# A nanobody against the protein subunit of ribonuclease P

The target is the ribonuclease P protein component from Cardinium, part of the enzyme that trims the ends of precursor tRNAs. The site is a difficult mixture. Greasy side chains (Phe22, Phe36, Leu51, Val99) lie among positively charged ones (Arg15, Lys19, Arg27, Arg57, Arg60). A binder has to cover the first group with hydrophobic surface and answer the second with negative charge or hydrogen bonds, without putting either kind of chemistry in the wrong place.

Everything below, from the structures to the effects on binding, is inferred by computation; none of it has been observed in an experiment.

Target sequence: MGKNNLPKCHRLTNRKHIKMLFQEGRRLRLHLCSVFYLQKKQEQFRCNQVLFAVSKRHLRSAVQRNKVKRLLREAYRINKYLLDDVLAPTGFAFLIGYVYTGKEEEIHYPILNKAVIRSLQHLSALLSQALY

The binder is a nanobody, numbered sequentially along its chain. It reaches the target mainly through its three variable loops, CDR1, CDR2 and CDR3.

Starting nanobody: QVQLVESGGGLVQAGGSLRLSCAASRRGPVLYTMAWFRQAPGKEREFVAKIFDVLDITTYGDSVKGRFTISRDNAEYLVYLQMDSLKPEDTAVYYCAASSNLLAGDSESSYDYWGQGTQVTVSS

Here is the predicted structure of the unmutated complex.
Amino acid sequence: MGKNNLPKCHRLTNRKHIKMLFQEGRRLRLHLCSVFYLQKKQEQFRCNQVLFAVSKRHLRSAVQRNKVKRLLREAYRINKYLLDDVLAPTGFAFLIGYVYTGKEEEIHYPILNKAVIRSLQHLSALLSQALY
Amino acid sequence: QVQLVESGGGLVQAGGSLRLSCAASRRGPVLYTMAWFRQAPGKEREFVAKIFDVLDITTYGDSVKGRFTISRDNAEYLVYLQMDSLKPEDTAVYYCAASSNLLAGDSESSYDYWGQGTQVTVSS
Repeated sequence: MGKNNLPKCHRLTNRKHIKMLFQEGRRLRLHLCSVFYLQKKQEQFRCNQVLFAVSKRHLRSAVQRNKVKRLLREAYRINKYLLDDVLAPTGFAFLIGYVYTGKEEEIHYPILNKAVIRSLQHLSALLSQALY
Repeated sequence: QVQLVESGGGLVQAGGSLRLSCAASRRGPVLYTMAWFRQAPGKEREFVAKIFDVLDITTYGDSVKGRFTISRDNAEYLVYLQMDSLKPEDTAVYYCAASSNLLAGDSESSYDYWGQGTQVTVSS
């Protein structure tokens, strides 16, 4: 698989783990999205796991909800190396959730891509602080 | 302004079922978490159940787990509490609560908006 693929092990689909992320996780508020994250040891989570979501009450159009999730997924897929390359020596992995919080007319890939990059840099920096 | 209106309370025999509804106003901030609490006479308000709007993640208090189900209408700020296998100790005033925070917890202080309550009485 190529470096920028998003293989199935990177998909956060286990309901217990999703619940853990939102109950125990921390939140980073960014422009147009909130990023939930929870640091776990690699003994139990061999790779970072990510989900992408938006409230139906916030965006009522299913087409637009699927569009924003697809754009966030693409942004994560091409930028995930910013976190994956740092994680290898640390023994940690993240559960990550991207929740779109913008309006329908604000869906814009360059802004979402920038938000994803900032989130990955933030998580990478947390690992550097944890090693001290 | 956010307004929460409960309905569906009443008298039911032990072992019976009842469904509560909570309607939230459609205007105002996005209500990411909606919950049910209850208060029996002489007791503190107790967490019953919550539902997180994103992905419909649900959490239940230990005393109701397996008997109660929280759910919502996909198109609405409308939340239900299906109460099955009711016991006399479930007798209480049931309150709908809501929070605009994405990570509202199980405590009363996590919730910004409250309904007036609806009485549920379970006879033996």

## CDR1 and CDR3 at the rim

Problem: The starting design is the first baseline. What happens to it when V30P and Y32T in CDR1 are combined with D53W in CDR2?

Solution: The mutant is strongly disfavored by the calculation, so the baseline stands. There, binder Val30 packs against target His58, Tyr32 only grazes Ser55 and Thr101, and Asp53 hydrogen-bonds to Ser55 and forms a salt bridge with Arg57. The mutant has no reliable predicted placement, so its new contacts can't be read. One likely factor is that neutral Trp cannot replace the negative charge facing Arg57, though three mutations changed together.

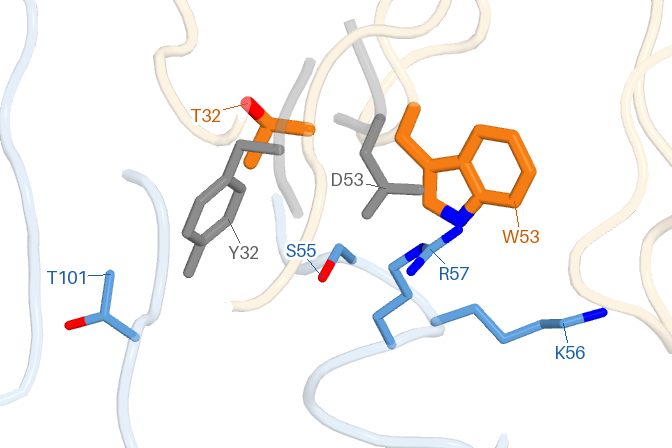
Close-up of D53W and Y32T near target Ser55, Lys56, Arg57 and Thr101, with old side chains gray, new ones orange and the target blue. Dashes in these pictures mark polar contacts in a single prediction; the text counts only contacts that most of the models share.

Problem: What do P29V in CDR1 and L103Q in CDR3 do together?

Solution: Predicted binding is stronger, and this mutant becomes the baseline. Residue 29 has no steady target contact before or after. Leu103 packs on target Phe22 and Phe36; Gln103 keeps Phe36, and its side chain hydrogen-bonds to the backbone of Gly25. Elsewhere, Leu102 loses Phe36 while the backbone of framework Asn74 gains a hydrogen bond to Arg57. Gln probably helps by offering a polar group that Leu lacks, but the pair was not separated.

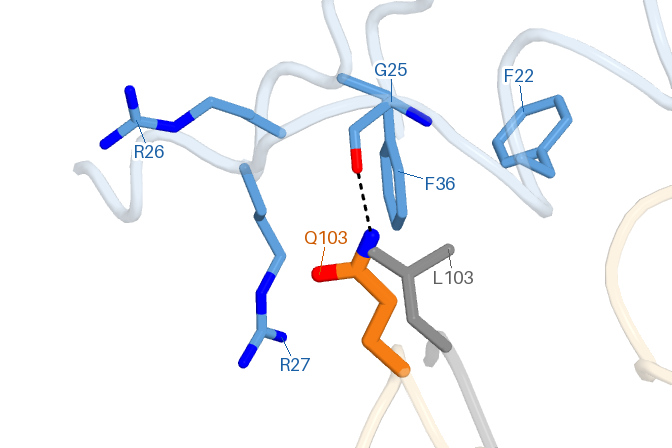
Close-up of L103Q near target Phe22, Gly25, Arg26, Arg27 and Phe36.

## Phe52 and Asp53 in CDR2, with their neighbors

Problem: Can three CDR2 positions change at once, through F52L, D53E and L55Q?

Solution: This mutant is predicted to impair binding, and the baseline is kept. Phe52 packs on target Phe22, which Leu52 merely brushes. Glu53 preserves both the hydrogen bond to Ser55 and the salt bridge with Arg57. Gln55 packs on Ile18 where Leu55 had packed on Leu51. Val54, Leu102 and Gln103 pick up contacts, while Asn74 loses its bond to Arg57. A polar Gln may suit this greasy spot less well than Leu, but the share of each mutation is unknown.

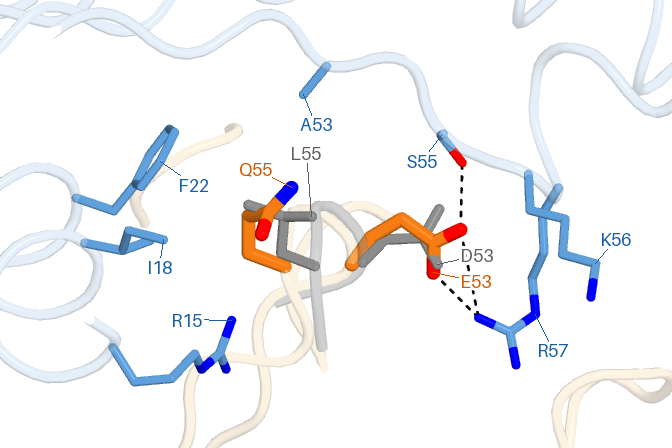
Close-up of D53E and L55Q near target Arg15, Ile18, Phe22, Ala53, Ser55, Lys56 and Arg57.

Problem: What if Y32L in CDR1, F52I in CDR2 and Q103L in CDR3 make all three positions aliphatic?

Solution: The combination is predicted to be highly deleterious and is dropped. In the baseline, Tyr32 skims Ser55, His58 and Thr101, Phe52 packs on Phe22, and Gln103 bonds to the backbone of Gly25 while packing on Phe36. The model does not settle on a dependable pose for the mutant. Q103L gives up the polar group that made the Gly25 bond, which may contribute to the loss.

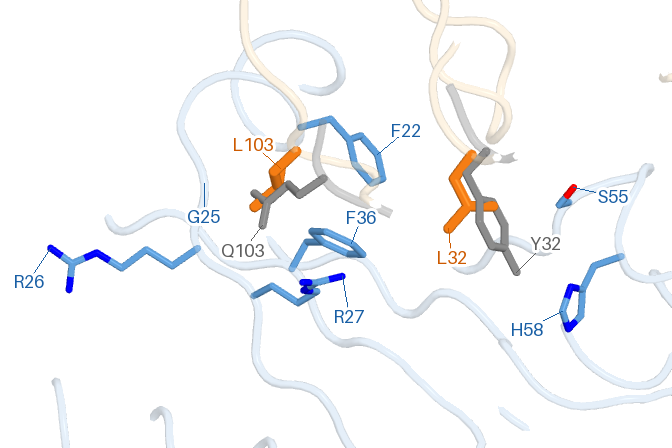
Close-up of Q103L and Y32L near target Phe22, Gly25, Arg26, Arg27, Phe36, Ser55 and His58.

Problem: How does the baseline respond to Y32H in CDR1 with L102I in CDR3?

Solution: Predicted binding is weaker, and the baseline does not change. His32 still touches Ser55 and His58 lightly, but no longer Thr101. Leu102 packs on target Arg27, whereas Ile102 packs on Phe36. Gln103 gains a bond to the backbone of Phe22, but Val30 loses His58 and Asn74 loses its bond to Arg57. Those losses fit the result without showing which mutation matters more.

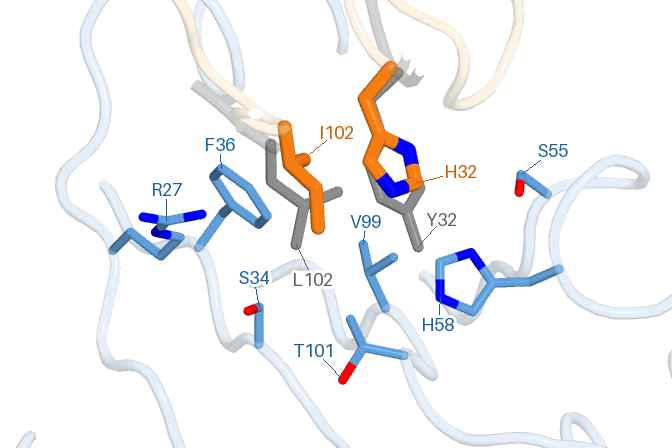
Close-up of L102I and Y32H near target Arg27, Ser34, Phe36, Ser55, His58, Val99 and Thr101.

Problem: What if Y32H is paired instead with F52Y in CDR2, which keeps an aromatic ring at position 52?

Solution: The calculation disfavors this pair too, so the baseline remains. Tyr52 packs on Phe22 just as Phe52 did, and His32 now grazes only His58. Thr59 trades its hydrogen bond to Gln23 for packing, and Val30 and Asn74 again lose their contacts. Leu102 gains Phe36, and Gln103 gains the backbone of Phe22. The hydroxyl of Tyr52 has no polar partner in the model, a possible but unproven cost.

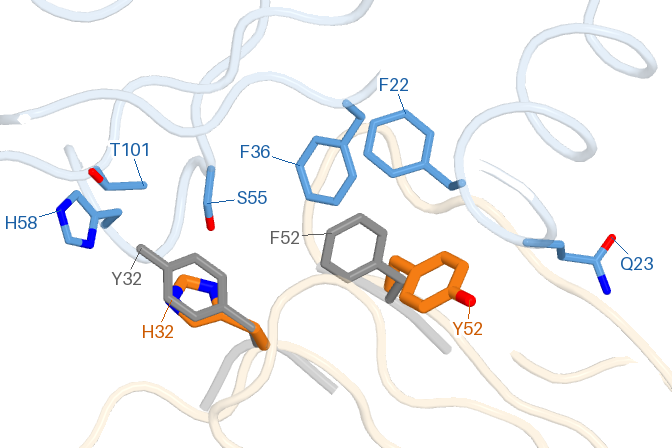
Close-up of F52Y and Y32H near target Phe22, Gln23, Phe36, Ser55, His58 and Thr101.

Problem: What does Y32H do alongside D53A in CDR2?

Solution: Predicted binding is far weaker, and the mutant is not carried forward. Asp53 had held Ser55 through a hydrogen bond and Arg57 through a salt bridge; Ala can do neither with its side chain. No trustworthy pose emerges, so the contacts of His32 and Ala53 stay unknown. Since Y32H also appears in two mutants with milder losses, the missing charge is the likelier reason for the size of this one, though it is not isolated.

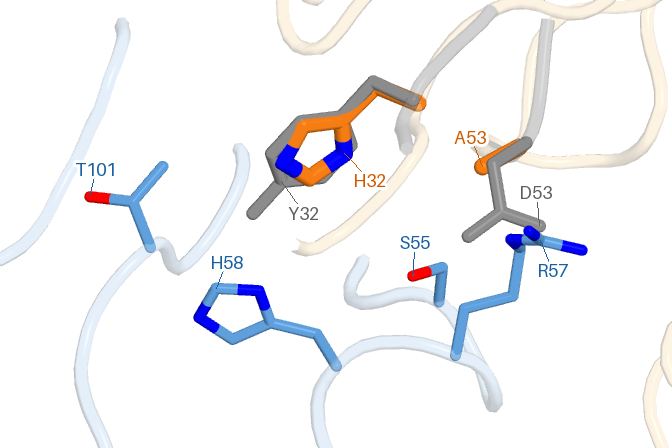
Close-up of D53A and Y32H near target Ser55, Arg57, His58 and Thr101.

Problem: What is the effect of D53P in CDR2 with S100V and L102P in CDR3?

Solution: The triple mutant is predicted to impair binding severely, leaving the baseline in place. Asp53 contributes its contacts with Ser55 and Arg57, Leu102 packs on Arg27, and Ser100 has no steady target contact. The mutant's placement is too uncertain to interpret. Pro53 lacks the negative charge that pairs with Arg57, a plausible part of the problem.

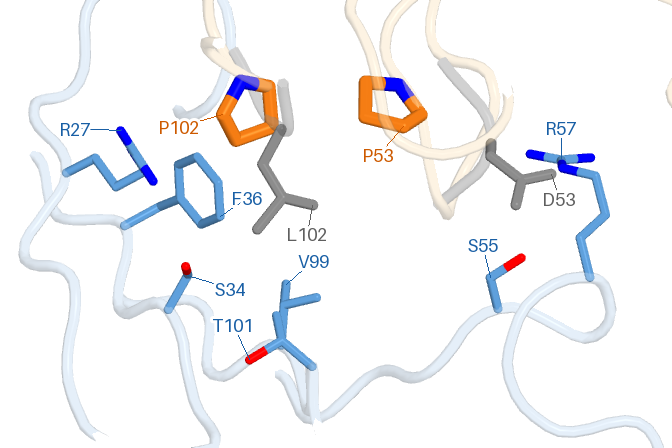
Close-up of L102P and D53P near target Arg27, Ser34, Phe36, Ser55, Arg57, Val99 and Thr101.

## Tyr32 and the middle of CDR2

Problem: Can CDR1 take Y32R while CDR2 takes L55V?

Solution: The pair is heavily disfavored by the calculation and is discarded. Tyr32 makes only light contact with Ser55, His58 and Thr101, while Leu55 packs on Leu51. Neither replacement can be placed with confidence. Arg32 would bring positive charge to a region that already holds target Arg57 and Arg60, which may be unfavorable.

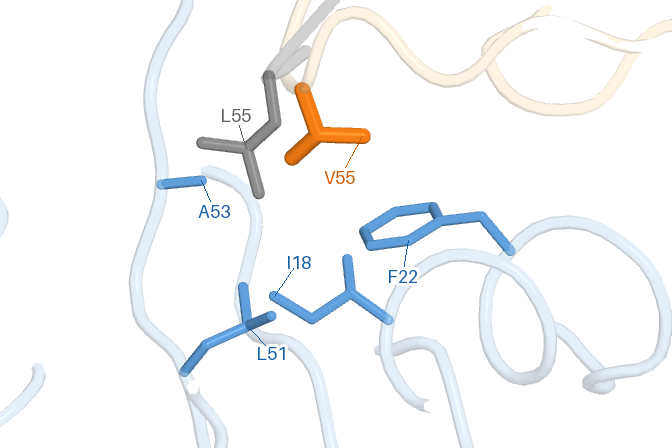
Close-up of L55V near target Ile18, Phe22, Leu51 and Ala53.

Problem: What do F52D and T58V, both in CDR2, do together?

Solution: They are predicted to be strongly deleterious, and the baseline holds. Phe52 packs on Phe22, while Thr58 uses its backbone to hydrogen-bond to Lys19. The mutant yields no pose worth reading. A charged Asp is a poor match for the greasy ring of Phe22, which is the simplest explanation, though not a tested one.

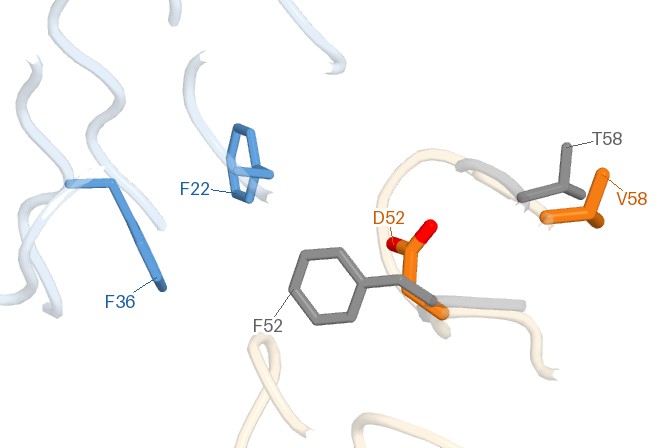
Close-up of T58V and F52D near target Phe22 and Phe36.

Problem: What if Y32F removes a hydroxyl from CDR1 while F52N puts a polar side chain in CDR2?

Solution: Predicted binding drops sharply, so neither mutation is kept. Baseline Tyr32 brushes Ser55, His58 and Thr101, and Phe52 packs on Phe22. Again the model commits to no clear arrangement. Small, polar Asn probably cannot stand in for Phe against Phe22; the effect of Y32F cannot be separated.

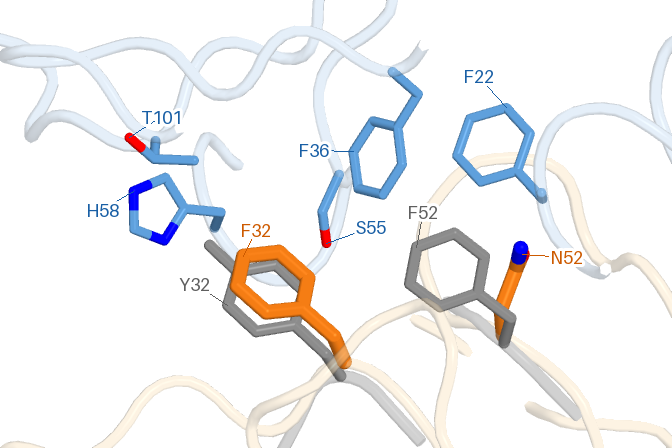
Close-up of Y32F and F52N near target Phe22, Phe36, Ser55, His58 and Thr101.

## Position 30 and the Lys19 contact

Problem: What happens when V30T in CDR1 is joined with T58V in CDR2?

Solution: The pair is predicted to improve binding and becomes the new baseline. Val30 only packed on His58; Thr30 packs there and hydrogen-bonds to it as well. Val58 keeps the hydrogen bond to Lys19, which comes from the backbone. Leu102 gains Phe36, while Leu55 loses its packing on Leu51. The added hydroxyl of Thr30 is a reasonable source of the gain, but T58V may share in it.

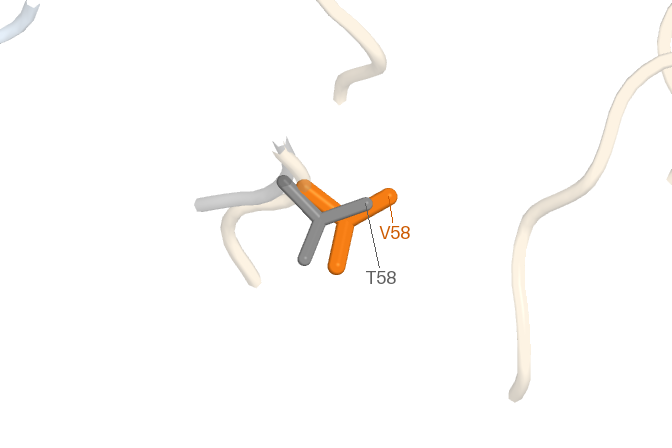
Close-up of T58V, with no target residue close enough to be drawn.

Problem: How does this baseline tolerate Y32H in CDR1, V58S in CDR2 and N101R in CDR3?

Solution: It tolerates them badly: predicted binding is much weaker, and the baseline is retained. Ser58 loses the backbone bond to Lys19 and just grazes it. Asn101 hydrogen-bonds to target Arg27, but Arg101 finds no steady partner. His32 keeps only light touches on Ser55 and His58. Thr30 loses its bond to His58, and Leu102 loses Arg27 and Phe36, outweighing new packing by Leu55, Ile57 and Thr59. Repulsion between Arg101 and Arg27 may contribute.

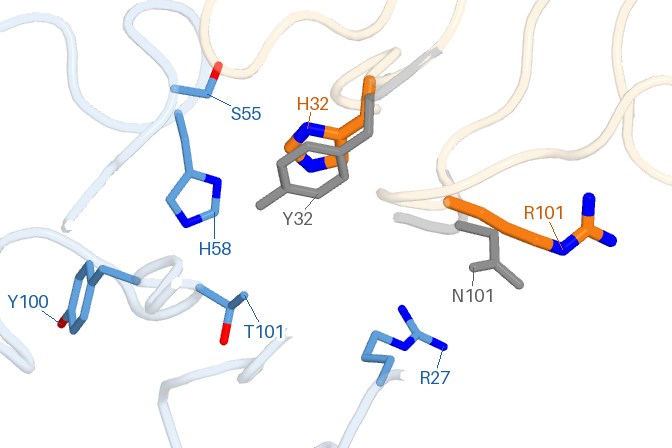
Close-up of Y32H and N101R near target Arg27, Ser55, His58, Tyr100 and Thr101.

Problem: Can three side chains be trimmed or reshaped, with T30A in CDR1 and L55I and I57V in CDR2?

Solution: The calculation strongly disfavors it, and the baseline is unchanged. Thr30 bonds to and packs on His58, Leu55 lightly touches Ile18, Phe22 and Leu51, and Ile57 packs on Lys19 and Phe22. The mutant has no firm pose to compare. Ala30 lacks the hydroxyl needed for the His58 bond, which could explain part of the loss.

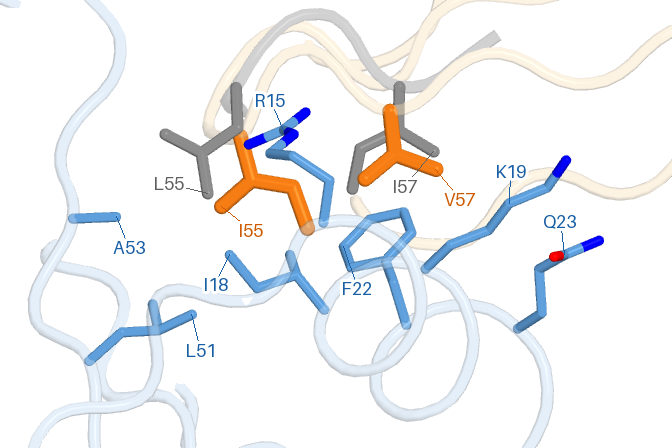
Close-up of I57V and L55I near target Arg15, Ile18, Lys19, Phe22, Gln23, Leu51 and Ala53.

## Val54, Leu55 and the greasy patch

Problem: What do T30S in CDR1 and V54F in CDR2 do?

Solution: They are predicted to be deleterious as a pair, so the baseline stays. Ser30 only skims His58 and no longer bonds to it. Binder Val54 packs on Phe22 and Val99; Phe54 gives up Phe22 and packs on target Ala53, Val54, Ser55 and Val99. Asp53 gains a backbone bond to Arg57, and Leu55 regains Leu51. Ser lacks the methyl group of Thr, which may weaken its hold on His58, but V54F could matter as much.

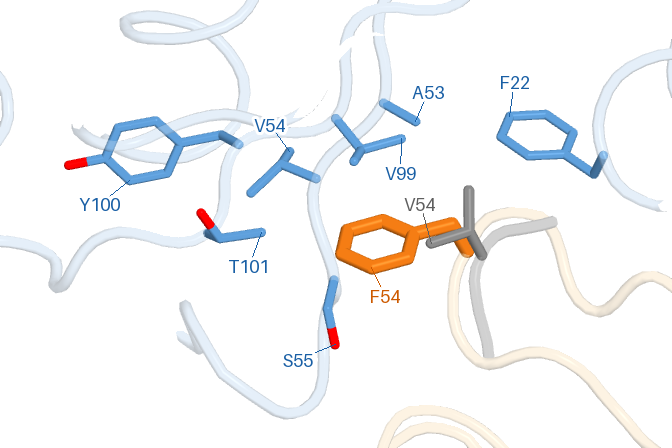
Close-up of V54F near target Phe22, Ala53, Val54, Ser55, Val99, Tyr100 and Thr101.

Problem: What is the combined effect of K50R and F52L in CDR2 with L102M in CDR3?

Solution: The triple mutant is favored by the calculation and becomes the baseline. Lys50 had no steady contact, and Arg50 just reaches Gln23. Leu52 still packs on Phe22. Leu102 packed on Arg27 and Phe36; Met102 keeps Phe36 and exchanges Arg27 for Val99. Leu55 now packs on Leu51 and Ala53, and Ile57 adds Ile18. Met's long, flexible side chain may suit this greasy area, though credit belongs to the set.

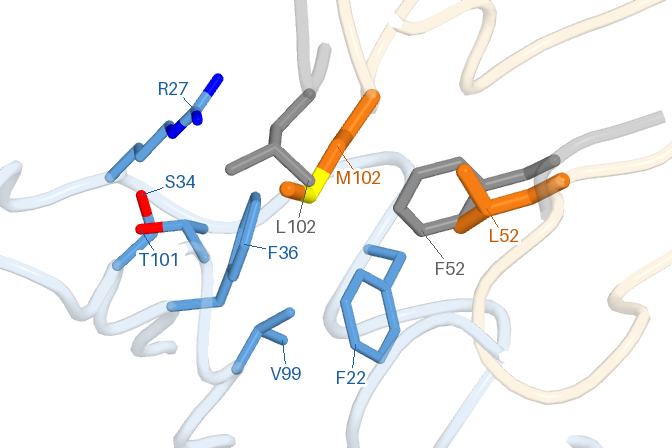
Close-up of L102M and F52L near target Phe22, Arg27, Ser34, Phe36, Val99 and Thr101.

Problem: Does V54L in CDR2, made with S100V in CDR3, change the picture?

Solution: The pair is predicted to be neutral, and the baseline is not replaced. Leu54 keeps Phe22 and Val99 and adds target Val54 and Ser55. Val100, like Ser100, has no steady contact. Meanwhile Leu55 swaps Leu51 and Ala53 for Ile18. The larger Leu54 gains surface, but the losses next door may cancel it.

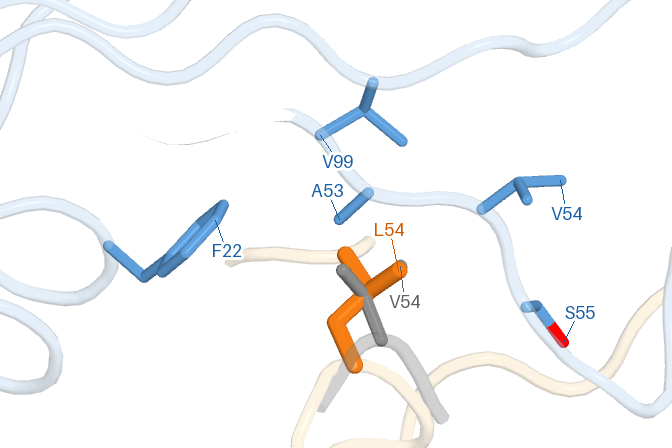
Close-up of V54L near target Phe22, Ala53, Val54, Ser55 and Val99.

Problem: What if V54L is instead paired with its CDR2 neighbor L55F?

Solution: Predicted binding is stronger, and this mutant becomes the baseline. Leu54 packs on Phe22, Ser55 and Val99. Leu55 packed on Leu51 and Ala53; Phe55 covers both plus Ile18 and Phe22, and its backbone bonds to Arg15, as does that of Asp56. Ile57 loses Phe22 and Thr59 loses Lys19. The broad aromatic ring of Phe55 probably covers the greasy patch better. V54L was neutral alongside S100V, which points toward L55F without proving it.

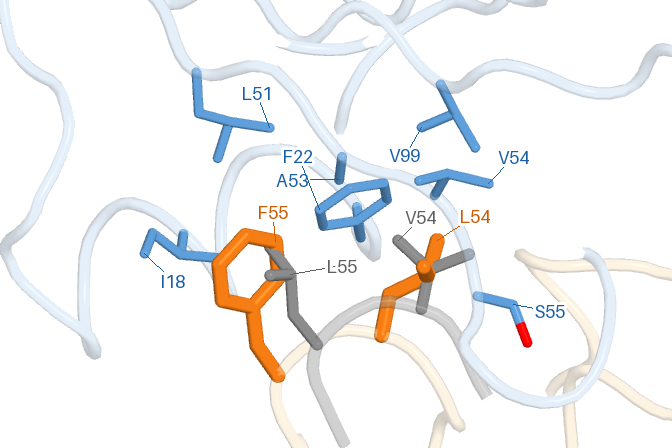
Close-up of L55F and V54L near target Ile18, Phe22, Leu51, Ala53, Val54, Ser55 and Val99.

## The finished interface

That last mutant is the overall best, with predicted binding far stronger than the starting design's and a confidently modelled interface.

Final nanobody: QVQLVESGGGLVQAGGSLRLSCAASRRGVTLYTMAWFRQAPGKEREFVARILDLFDIVTYGDSVKGRFTISRDNAEYLVYLQMDSLKPEDTAVYYCAASSNMQAGDSESSYDYWGQGTQVTVSS

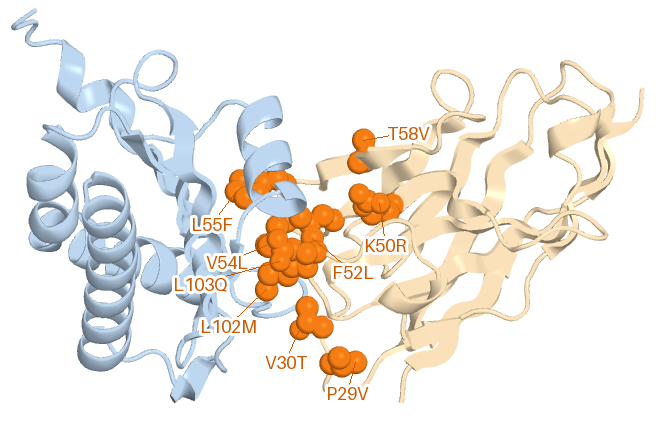
The whole final complex, with the target pale blue, the binder pale orange and the side chains that differ from the start shown as orange spheres.

## What this target wants from a binder

The predictions favor an acid at position 53, where Asp meets Ser55 and Arg57. Mutants with Trp, Ala or Pro there fare far worse, and even Glu, which keeps both contacts, sits in a weaker mutant. Because other mutations were always present, this is a strong pattern rather than proof.

Facing Phe22, position 52 needs a hydrophobic side chain. Phe and Leu both serve in successful baselines, while mutants with Asp or Asn do very poorly. Next to it, Leu54 and Phe55 spread over the greasy patch from Ile18 to Val99. Mutants with Gln, Val or Ile at position 55 all lose ground, as does the one with Phe at 54.

At the rim, Thr30 is favored for both packing on and bonding to His58; mutants with Ser, Ala or Pro there are weaker. Tyr32 is best left alone, since every mutant that changes it loses, though never by that change alone. Val58 works while its backbone holds Lys19.

In CDR3, Met102 suits Phe36 and Val99, while Gln103 packs on Phe36 and uses its side chain to reach the backbones of Phe22 and Gly25. The things to avoid are losing the acid at 53, putting polar groups against Phe22, and, more tentatively, adding positive charge near the target's arginines.